Interviewer: The target is a MOSC domain-containing protein from the plant order Poales, possibly just one domain of it.

Its sequence is: MFADAFPILIASQGSLDALNKILKEPVQMNRFRANIIVDGCHPYSEDLWKTVKINLLTFIGVRLRDCCKVPNVDQENATPGIEPNETLRTFRFGEVLRPSHKNKRQVFFGQNLVCKESLSANGKERIIKVGDPVYVLHSFSSPDEAPA

The starting minibinder, 93 residues long, is: SLLDEMNRTISFIVEAVRFRIREEFPDVSDKDLNKFLDKLRYKMRLGSSGSGSDVVAGSLSLLSWKNDDDEVVVRIRHNGRPFTMVFERVTIQ

The predicted pose of the binder on its target:
């Protein structure tokens, strides 16, 4: 059961674009169900984001997003596809990206964030909008340094 | 206004520096940190880059800073040891 581990996924347009250059059939970001999409960084820069500030909110990178088979599956399709997971496995594989971690067979796309501030009391206010600047305050040295 | 946006941007950067210094050097007092950051804010209002030979508070001194479109770099000393902060700036899509 993974439903409540890490509520907010961030991914970059650069990461998607780099993946789509090597896929036979490009995919849309919604295959990954990213909650926050950013632009203006090198592919996979978000792997390293330890602390991110967006407007008045502070987010902590807590775990690279394991994207096992979910992006391959269309609920309408009786036979699950193999992409983008098969392609991601060639360079986004846990054994390569996170060699000191136990789960070496995971495939990663995106970074899970936890917001430090409580959002429940002020859900009326629009907090994050298209065009808002994002400041990366602190980065890990490698994906292997990120917490489990 | 353009002045308001500049001040808002400077405030974001100052708070980013505060966060990183508190994280890396938790023994720096709030008094010294606030004094250092007030001086940094003043310098940043004068231009987009510079050196900080006169920005000192306790164990902290400013070496240099540069505010570019896609990143902000702030270099300091803490107890004589250099420390570089780089804040990448990206955009919500």
């Amino acid at each position: 059961m993974f439903a409540d581990a890490f509520p907010i996924l961030i991914a970059s347009q650069g990461s998607l674009d780099a993946l789509n250059k090597i896929l036979k059939e490009p995919v849309q970001m919604n295959r990954f169900r990213a909650n926050i999409i950013v632009d203006g960084c090198h592919p996979y820069s978000e792997d390293l984001w330890k602390t991110v500030k967006i407007n008045l909110l502070t987010f902590i990178g807590v775990r690279l997003r394991d994207c096992c088979k979910v992006p391959n599956v269309d609920q309408e399709n009786a036979t699950p596809g193999i992409e983008p997971n098969e392609t991601l496995r060639t360079f986004r594989f846990g054994e390569v990206l996170r060699p000191s971690h136990k789960n070496k067979r995971q495939v990663f796309f995106g970074q899970n964030l936890v917001c430090k501030e409580s959002l429940s009391a002020n859900g009326k206010e629009r907090i994050i909008k298209v065009g808002d600047p994002v400041y990366v305050l602190h980065s890990f040295s490698s994906p292997d340094e990120a917490p489990a | 206004s353009l002045l308001d946006e500049m001040n808002r941007t400077i405030s974001f950067i100052v708070e980013a520096v505060r966060f990183r210094i508190r994280e890396e050097f938790p023994d720096v007092s709030d008094k010294d940190l606030n004094k250092f950051l007030d001086k940094l804010r003043y310098k940043m209002r004068l231009g987009s880059s510079g050196s900080g030979s006169d920005v000192v508070a306790g164990s902290l001194s400013l070496l240099s800073w540069k505010n570019d479109d896609d990143e902000v770099v702030v270099r300091i000393r803490h107890n004589g040891r250099p420390f570089t902060m780089v804040f990448e700036r990206v955009t919500i899509q």

Where do they meet?

Designer: Mostly on the target's strands. The binder's last strand and tail, residues 87 to 93, form backbone hydrogen bonds with target Ile37, Asp39 and the stretch from Gly131 to Val136. Its first helix lies over target Tyr135, Leu137 and His138. All structures and binding outcomes here are computed predictions, and none has been measured.

Interviewer: Each trial alters the parent, the best design so far. What comes of I13V/F87M/R89L?

Designer: By the model, it is much less likely to bind. In the parent, binder Phe87 rests on target Leu137, while binder Arg89 hydrogen-bonds to target Tyr135, which binder Ile13 only grazes. The variant has no reliable pose. Leucine cannot make arginine's side-chain bond, which may contribute.

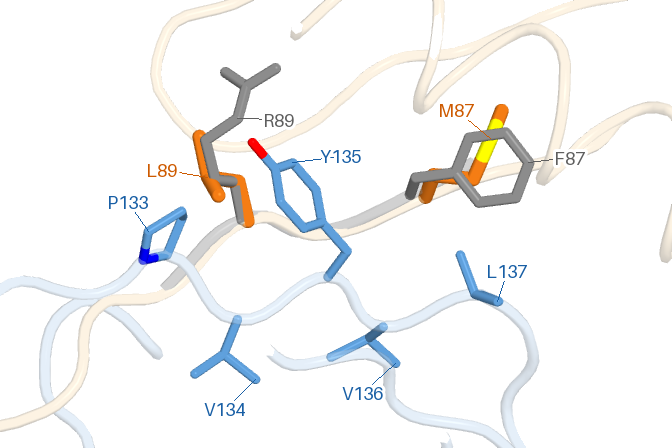
R89L and F87M beside target Tyr135 and Leu137, with old side chains gray, new ones orange and target residues blue. The close-ups each come from a single predicted structure, whose polar contacts are dashed; some don't hold up in repeat predictions, and the text doesn't count them.

Interviewer: And F12M/E88F/T91K?

Designer: This is predicted more likely to bind and becomes the parent. Binder Met12 keeps phenylalanine's contacts with target Asn55 and Tyr135 and also reaches Lys53. Binder Phe88 gives up a hydrogen bond to target Trp49, and binder Lys91 leaves target Gly131, but both keep their backbone bonds. Binder Phe19 gains contact with target Thr58, and binder Gln93 bonds to target Gln13. No single replacement can take the credit.

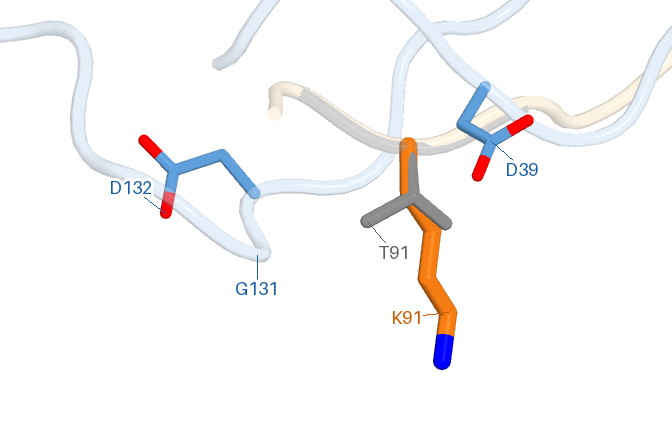
T91K near target Asp39, Gly131 and Asp132.

Interviewer: What about E23K/F88E/K91T?

Designer: The model finds binding much less likely and cannot place the binder with confidence. Two replacements restore starting residues, so suspicion falls on E23K, which puts a positive charge where the binder's glutamate hydrogen-bonds to target His138.

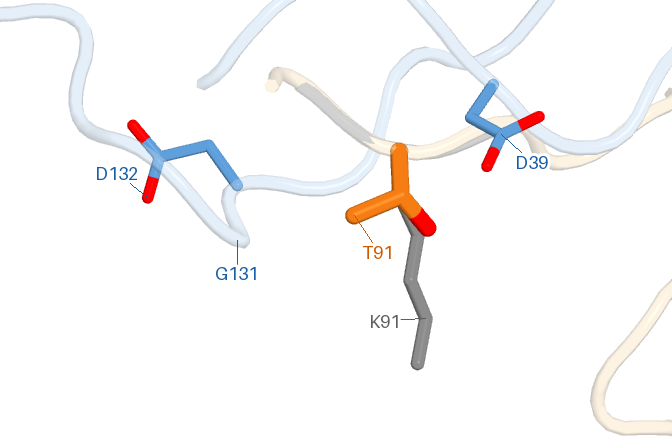
K91T beside target Asp39, Gly131 and Asp132.

Interviewer: How does M12E/K91T fare?

Designer: It is more likely to bind, by the model, and both replacements carry forward. Binder Glu12 trades contacts with target Lys53 and Asn55 for a hydrogen bond to Tyr135, whose hydroxyl suits a carboxylate. Binder Thr91 again touches target Gly131. Either could help. Meanwhile, binder Gln93 settles against target Asp39 and loses its bond to target Gln13.

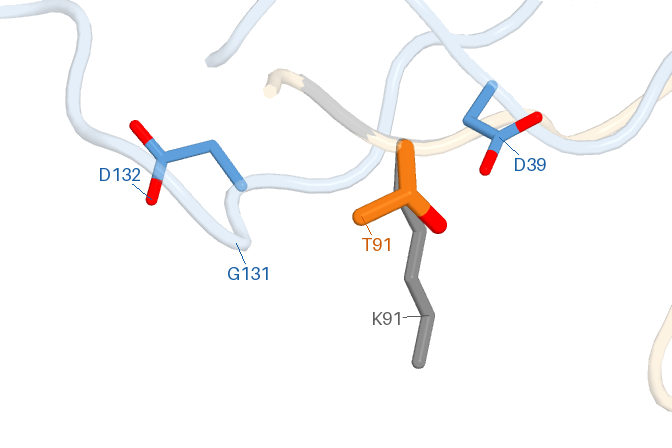
K91T with target Asp39, Gly131 and Asp132.

Interviewer: What does E12Q/R20I do?

Designer: It makes predicted binding much less likely. Binder Gln12 hydrogen-bonds to target Asn55 instead of Tyr135. Binder Ile20 still lies against target Leu137 and His138, but lacks arginine's hydrogen bonds to the Leu137 backbone and to His138. This suggests that nonpolar contact alone serves the helix poorly.

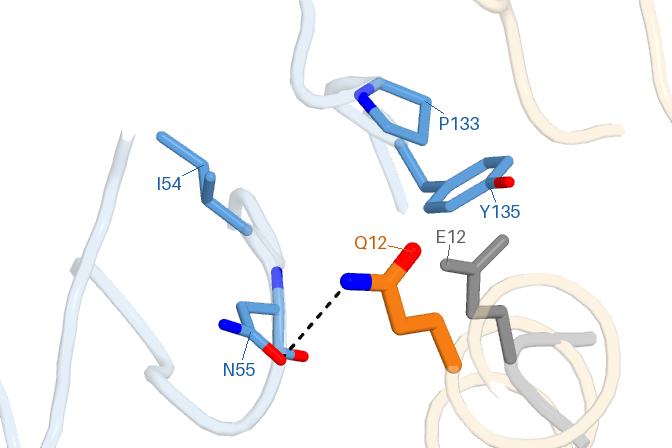
E12Q near target Asn55 and Tyr135.

Interviewer: And A16F/I92L?

Designer: That design is much less likely to bind, according to the model. Binder Leu92 keeps its backbone bonds but loses isoleucine's contacts with target Ile54 and Val130, so the branching may matter in this pocket. On the helix, the bulkier Phe16 reaches target Tyr135 while binder Glu12 stops packing there, possibly through crowding.

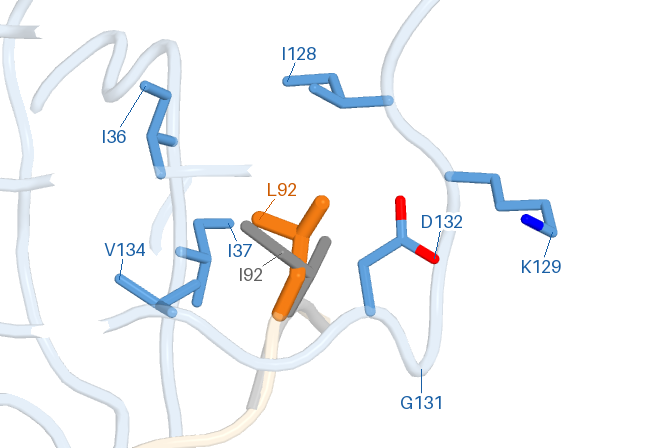
I92L among target Ile128, Lys129 and Val134.

Interviewer: What happens with T9M/E23D/T91I?

Designer: Binding becomes much less likely in the model. Binder Met9, like threonine, only brushes target Tyr135, and binder Ile91 adds contact with target Pro133. Binder Asp23, however, loses the hydrogen bond to target His138. Being a carbon shorter than glutamate, it plausibly cannot reach.

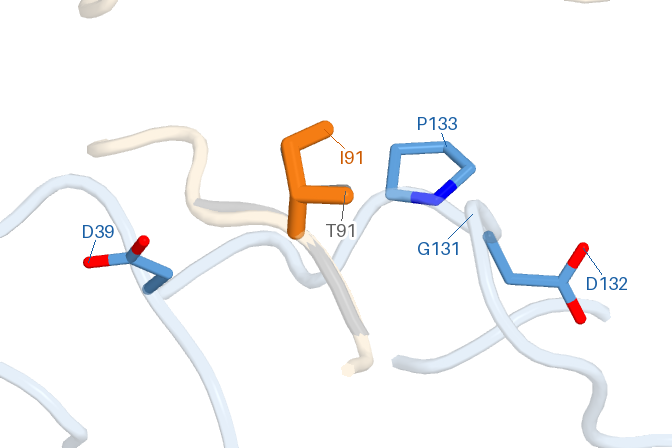
T91I beside target Asp39, Gly131 and Pro133.

Interviewer: How about E23Q/Q93R?

Designer: The prediction is that it is much less likely to bind. Binder Gln23 still bonds to target His138, though without a charge. At the tail, Arg93 gains a hydrogen bond to target Gln13 but gives up target Val38 and Asp39, including a bond to the latter. Binder Arg20 also stops packing against target Leu137, so the cost could arise in either region.

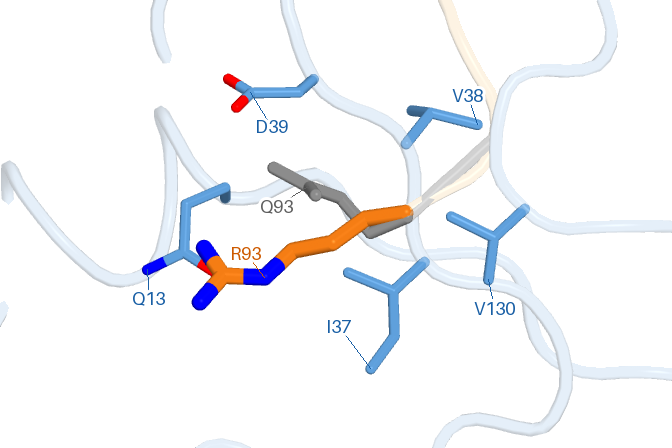
Q93R near target Gln13, Ile37, Val38 and Asp39.

Interviewer: And R20E/T91E?

Designer: The model rates it less likely to bind. Binder Glu91 keeps threonine's contacts. Binder Glu20 bonds to target His138 but loses Leu137, and binder Glu23 loses its own bond to that histidine, perhaps because the neighboring acids repel. The helix gains contact with target Leu56, but binder Glu12 no longer bonds to target Tyr135, and binder Phe88 stops packing against target Val136.

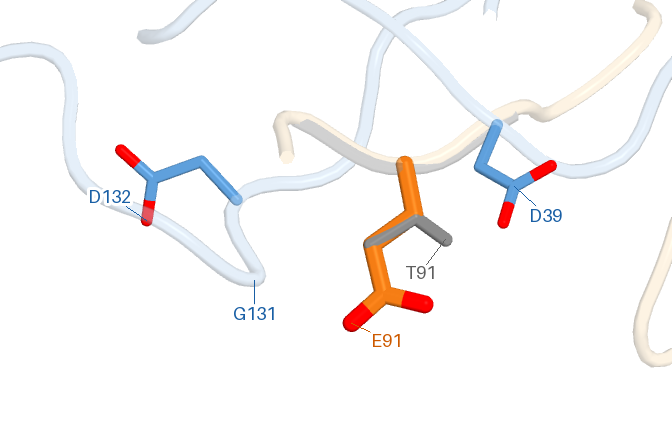
T91E beside target Asp39, Gly131 and Asp132.

Interviewer: What is the result of S53D/F88P?

Designer: It is more likely to bind, by the model, and becomes the parent. Binder residue 53, in a loop, has no stable target contact before or after. Binder Pro88 keeps the packing and backbone bond with target Val136, and its ring may steady the strand. Binder Glu23 gains packing against target His138, while binder Ala16 eases off target Leu137 and binder Arg89 loses its bond to target Tyr135. These contacts do not clearly explain the gain.

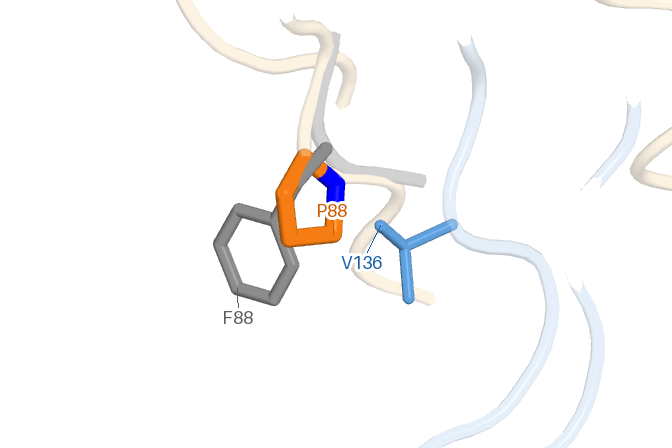
F88P against target Val136.

Interviewer: What about F19L/R20G/I92V?

Designer: Predicted binding is much less likely, with no dependable pose. All three side chains shrink. In the parent, Phe19 covers target Thr51 and Leu137, binder Arg20 bonds to that leucine's backbone, and binder Ile92 fills the pocket by target Ile54. Reduced contact probably hurts, and glycine may also loosen the helix.

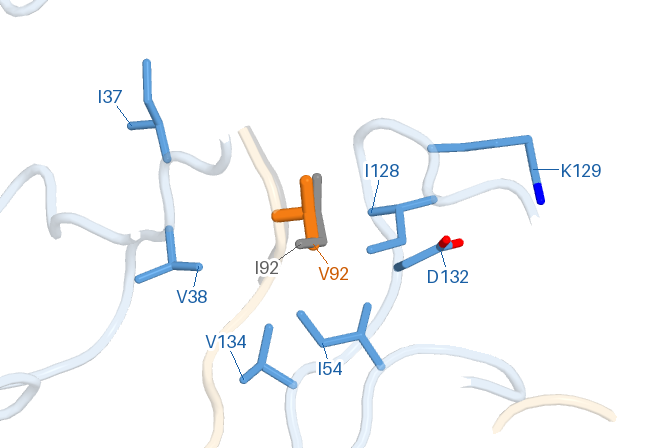
I92V among target Ile54, Ile128 and Val134.

Interviewer: And E12D/Q93M?

Designer: It is about as likely to bind in the model, so the parent stays. Binder Asp12 exchanges the hydrogen bond to target Tyr135 for a salt bridge with target Lys53. Binder Met93 keeps glutamine's backbone bond and packing and also touches target Gln13. Both seem tolerated, although opposing effects could cancel.

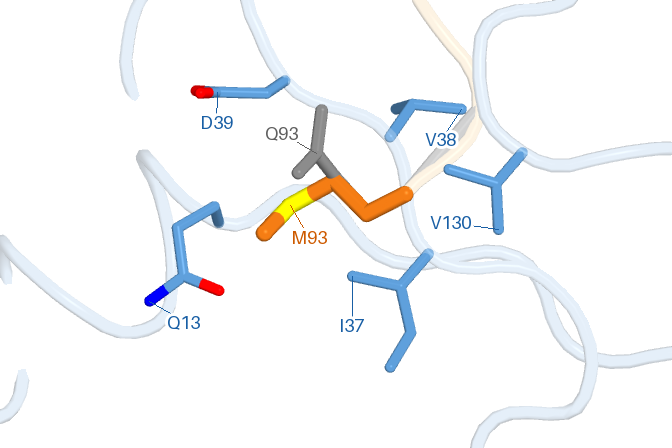
Q93M near target Gln13, Ile37, Val38 and Asp39.

Interviewer: How does E12D/A16K/F87H turn out?

Designer: Much less likely to bind, the model says. The binder shifts, its Asp12 and His87 make no lasting contact, and its Lys16 only skims target Val136. Target Leu137 loses packing from binder residues 19, 20 and 87, and binder Phe19 also leaves target Thr51. Charged or polar groups may be unwelcome so close to that leucine.

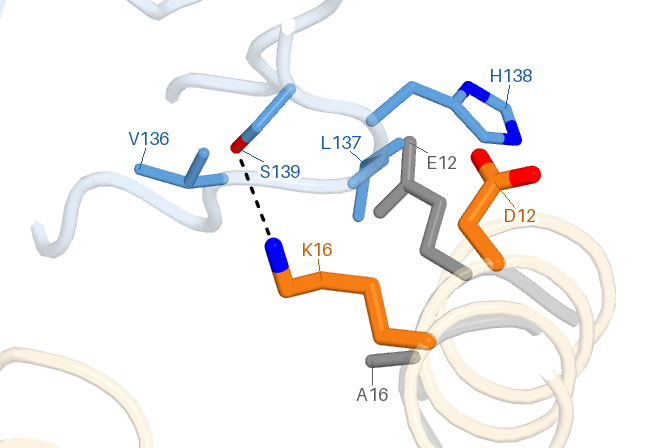
E12D and A16K near target Val136, Leu137 and His138, with the old binder laid onto the new pose.

Interviewer: What follows from R20T/V90F?

Designer: The design is computed to be much less likely to bind. Binder Thr20 hardly reaches target Leu137, losing the backbone bond and the contact with His138. Binder Phe90 keeps its backbone bond to target Val134 but no longer packs there, touching target Gly40 and Val136 instead. The ring may be too large for valine's place. New helix contacts with target Leu56, Tyr135 and Leu137 apparently do not compensate.

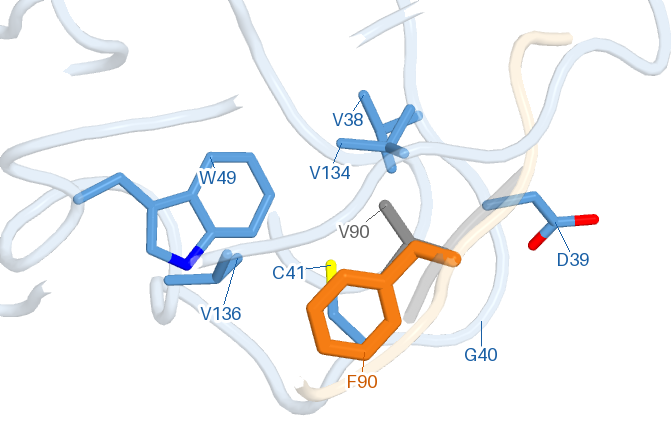
V90F among target Val38, Cys41, Trp49 and Val134.

Interviewer: And R89A/V90M/I92N?

Designer: By the model, binding is much less likely, and no trustworthy pose emerges. Alanine removes the side chain lying on target Pro133 and Tyr135, methionine replaces a compact valine by target Trp49, and asparagine brings an amide to a largely nonpolar pocket. Losing two beta-branched residues may also weaken the binder's strand.

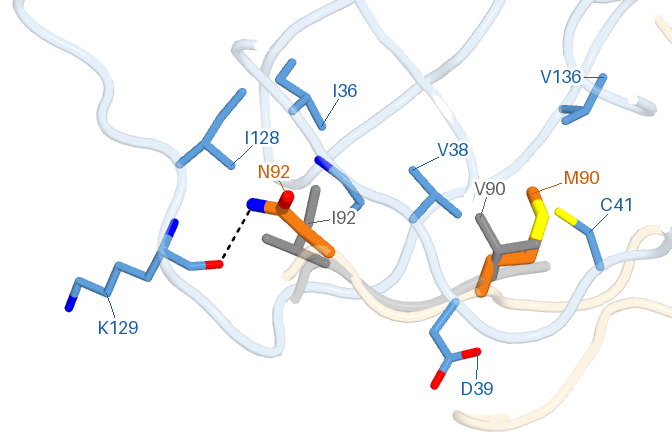
I92N and V90M near target Val38, Cys41 and Ile128.

Interviewer: What about R20F/E23D/Q93R?

Designer: It comes out much less likely to bind in the prediction, with its placement uncertain. Binder Phe20 cannot make arginine's bond to target Leu137, binder Asp23 may fall short of target His138, and binder Arg93 may again leave target Asp39. Their effects cannot be separated.

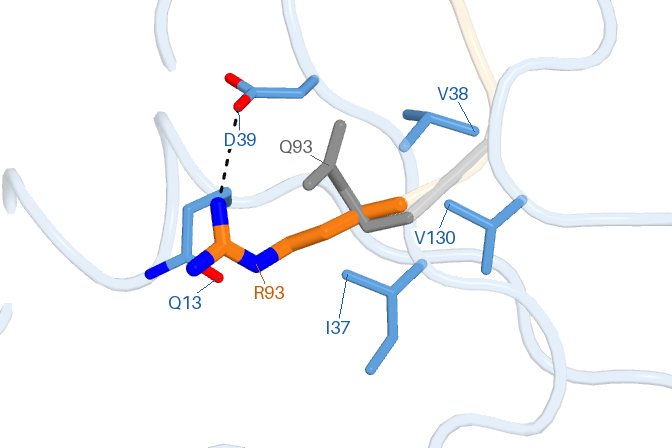
Q93R beside target Gln13, Ile37 and Asp39.

Interviewer: Which design is best overall?

Designer: The one carrying F12E/S53D/E88P relative to the start. The model finds it much more likely to bind than the starting design and is confident of its interface.

Its sequence is: SLLDEMNRTISEIVEAVRFRIREEFPDVSDKDLNKFLDKLRYKMRLGSSGSGDDVVAGSLSLLSWKNDDDEVVVRIRHNGRPFTMVFPRVTIQ

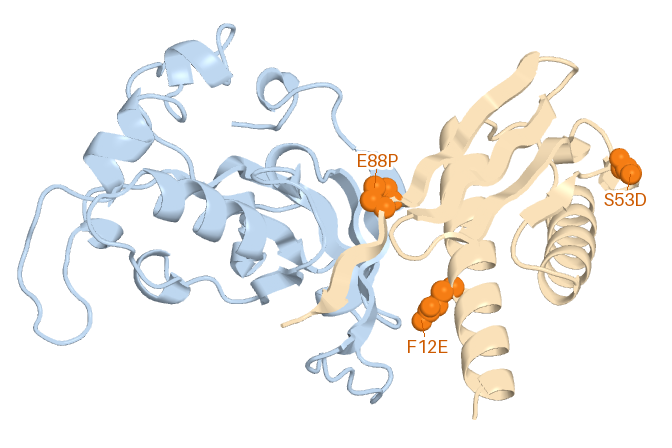
The whole final complex, with the target pale blue, the binder pale orange and side chains that differ from the start as orange spheres.

Interviewer: So what does this target want from a binder?

Designer: The predictions favor a strand paired with the target's backbone and anchored by beta-branched, nonpolar side chains: binder Val90 against target Val38, Cys41, Trp49 and Val134, and binder Ile92 among target Ile54, Ile128 and Val130. Proline fits at binder position 88, arginine at 89, threonine at 91, and glutamine or perhaps methionine at 93.

They also favor covering target Leu137 with binder Phe19 and Phe87, with long polar side chains nearby: binder Arg20 for that leucine's backbone and binder Glu23 for target His138. An acid at binder position 12 can engage target Tyr135 or Lys53.

Since the replacements come in groups, advice on single positions is inference. Still, the predictions argue against replacing binder Arg20, shortening Glu23 or changing its charge, reshaping Val90 or Ile92, and putting bulk or charge at position 16.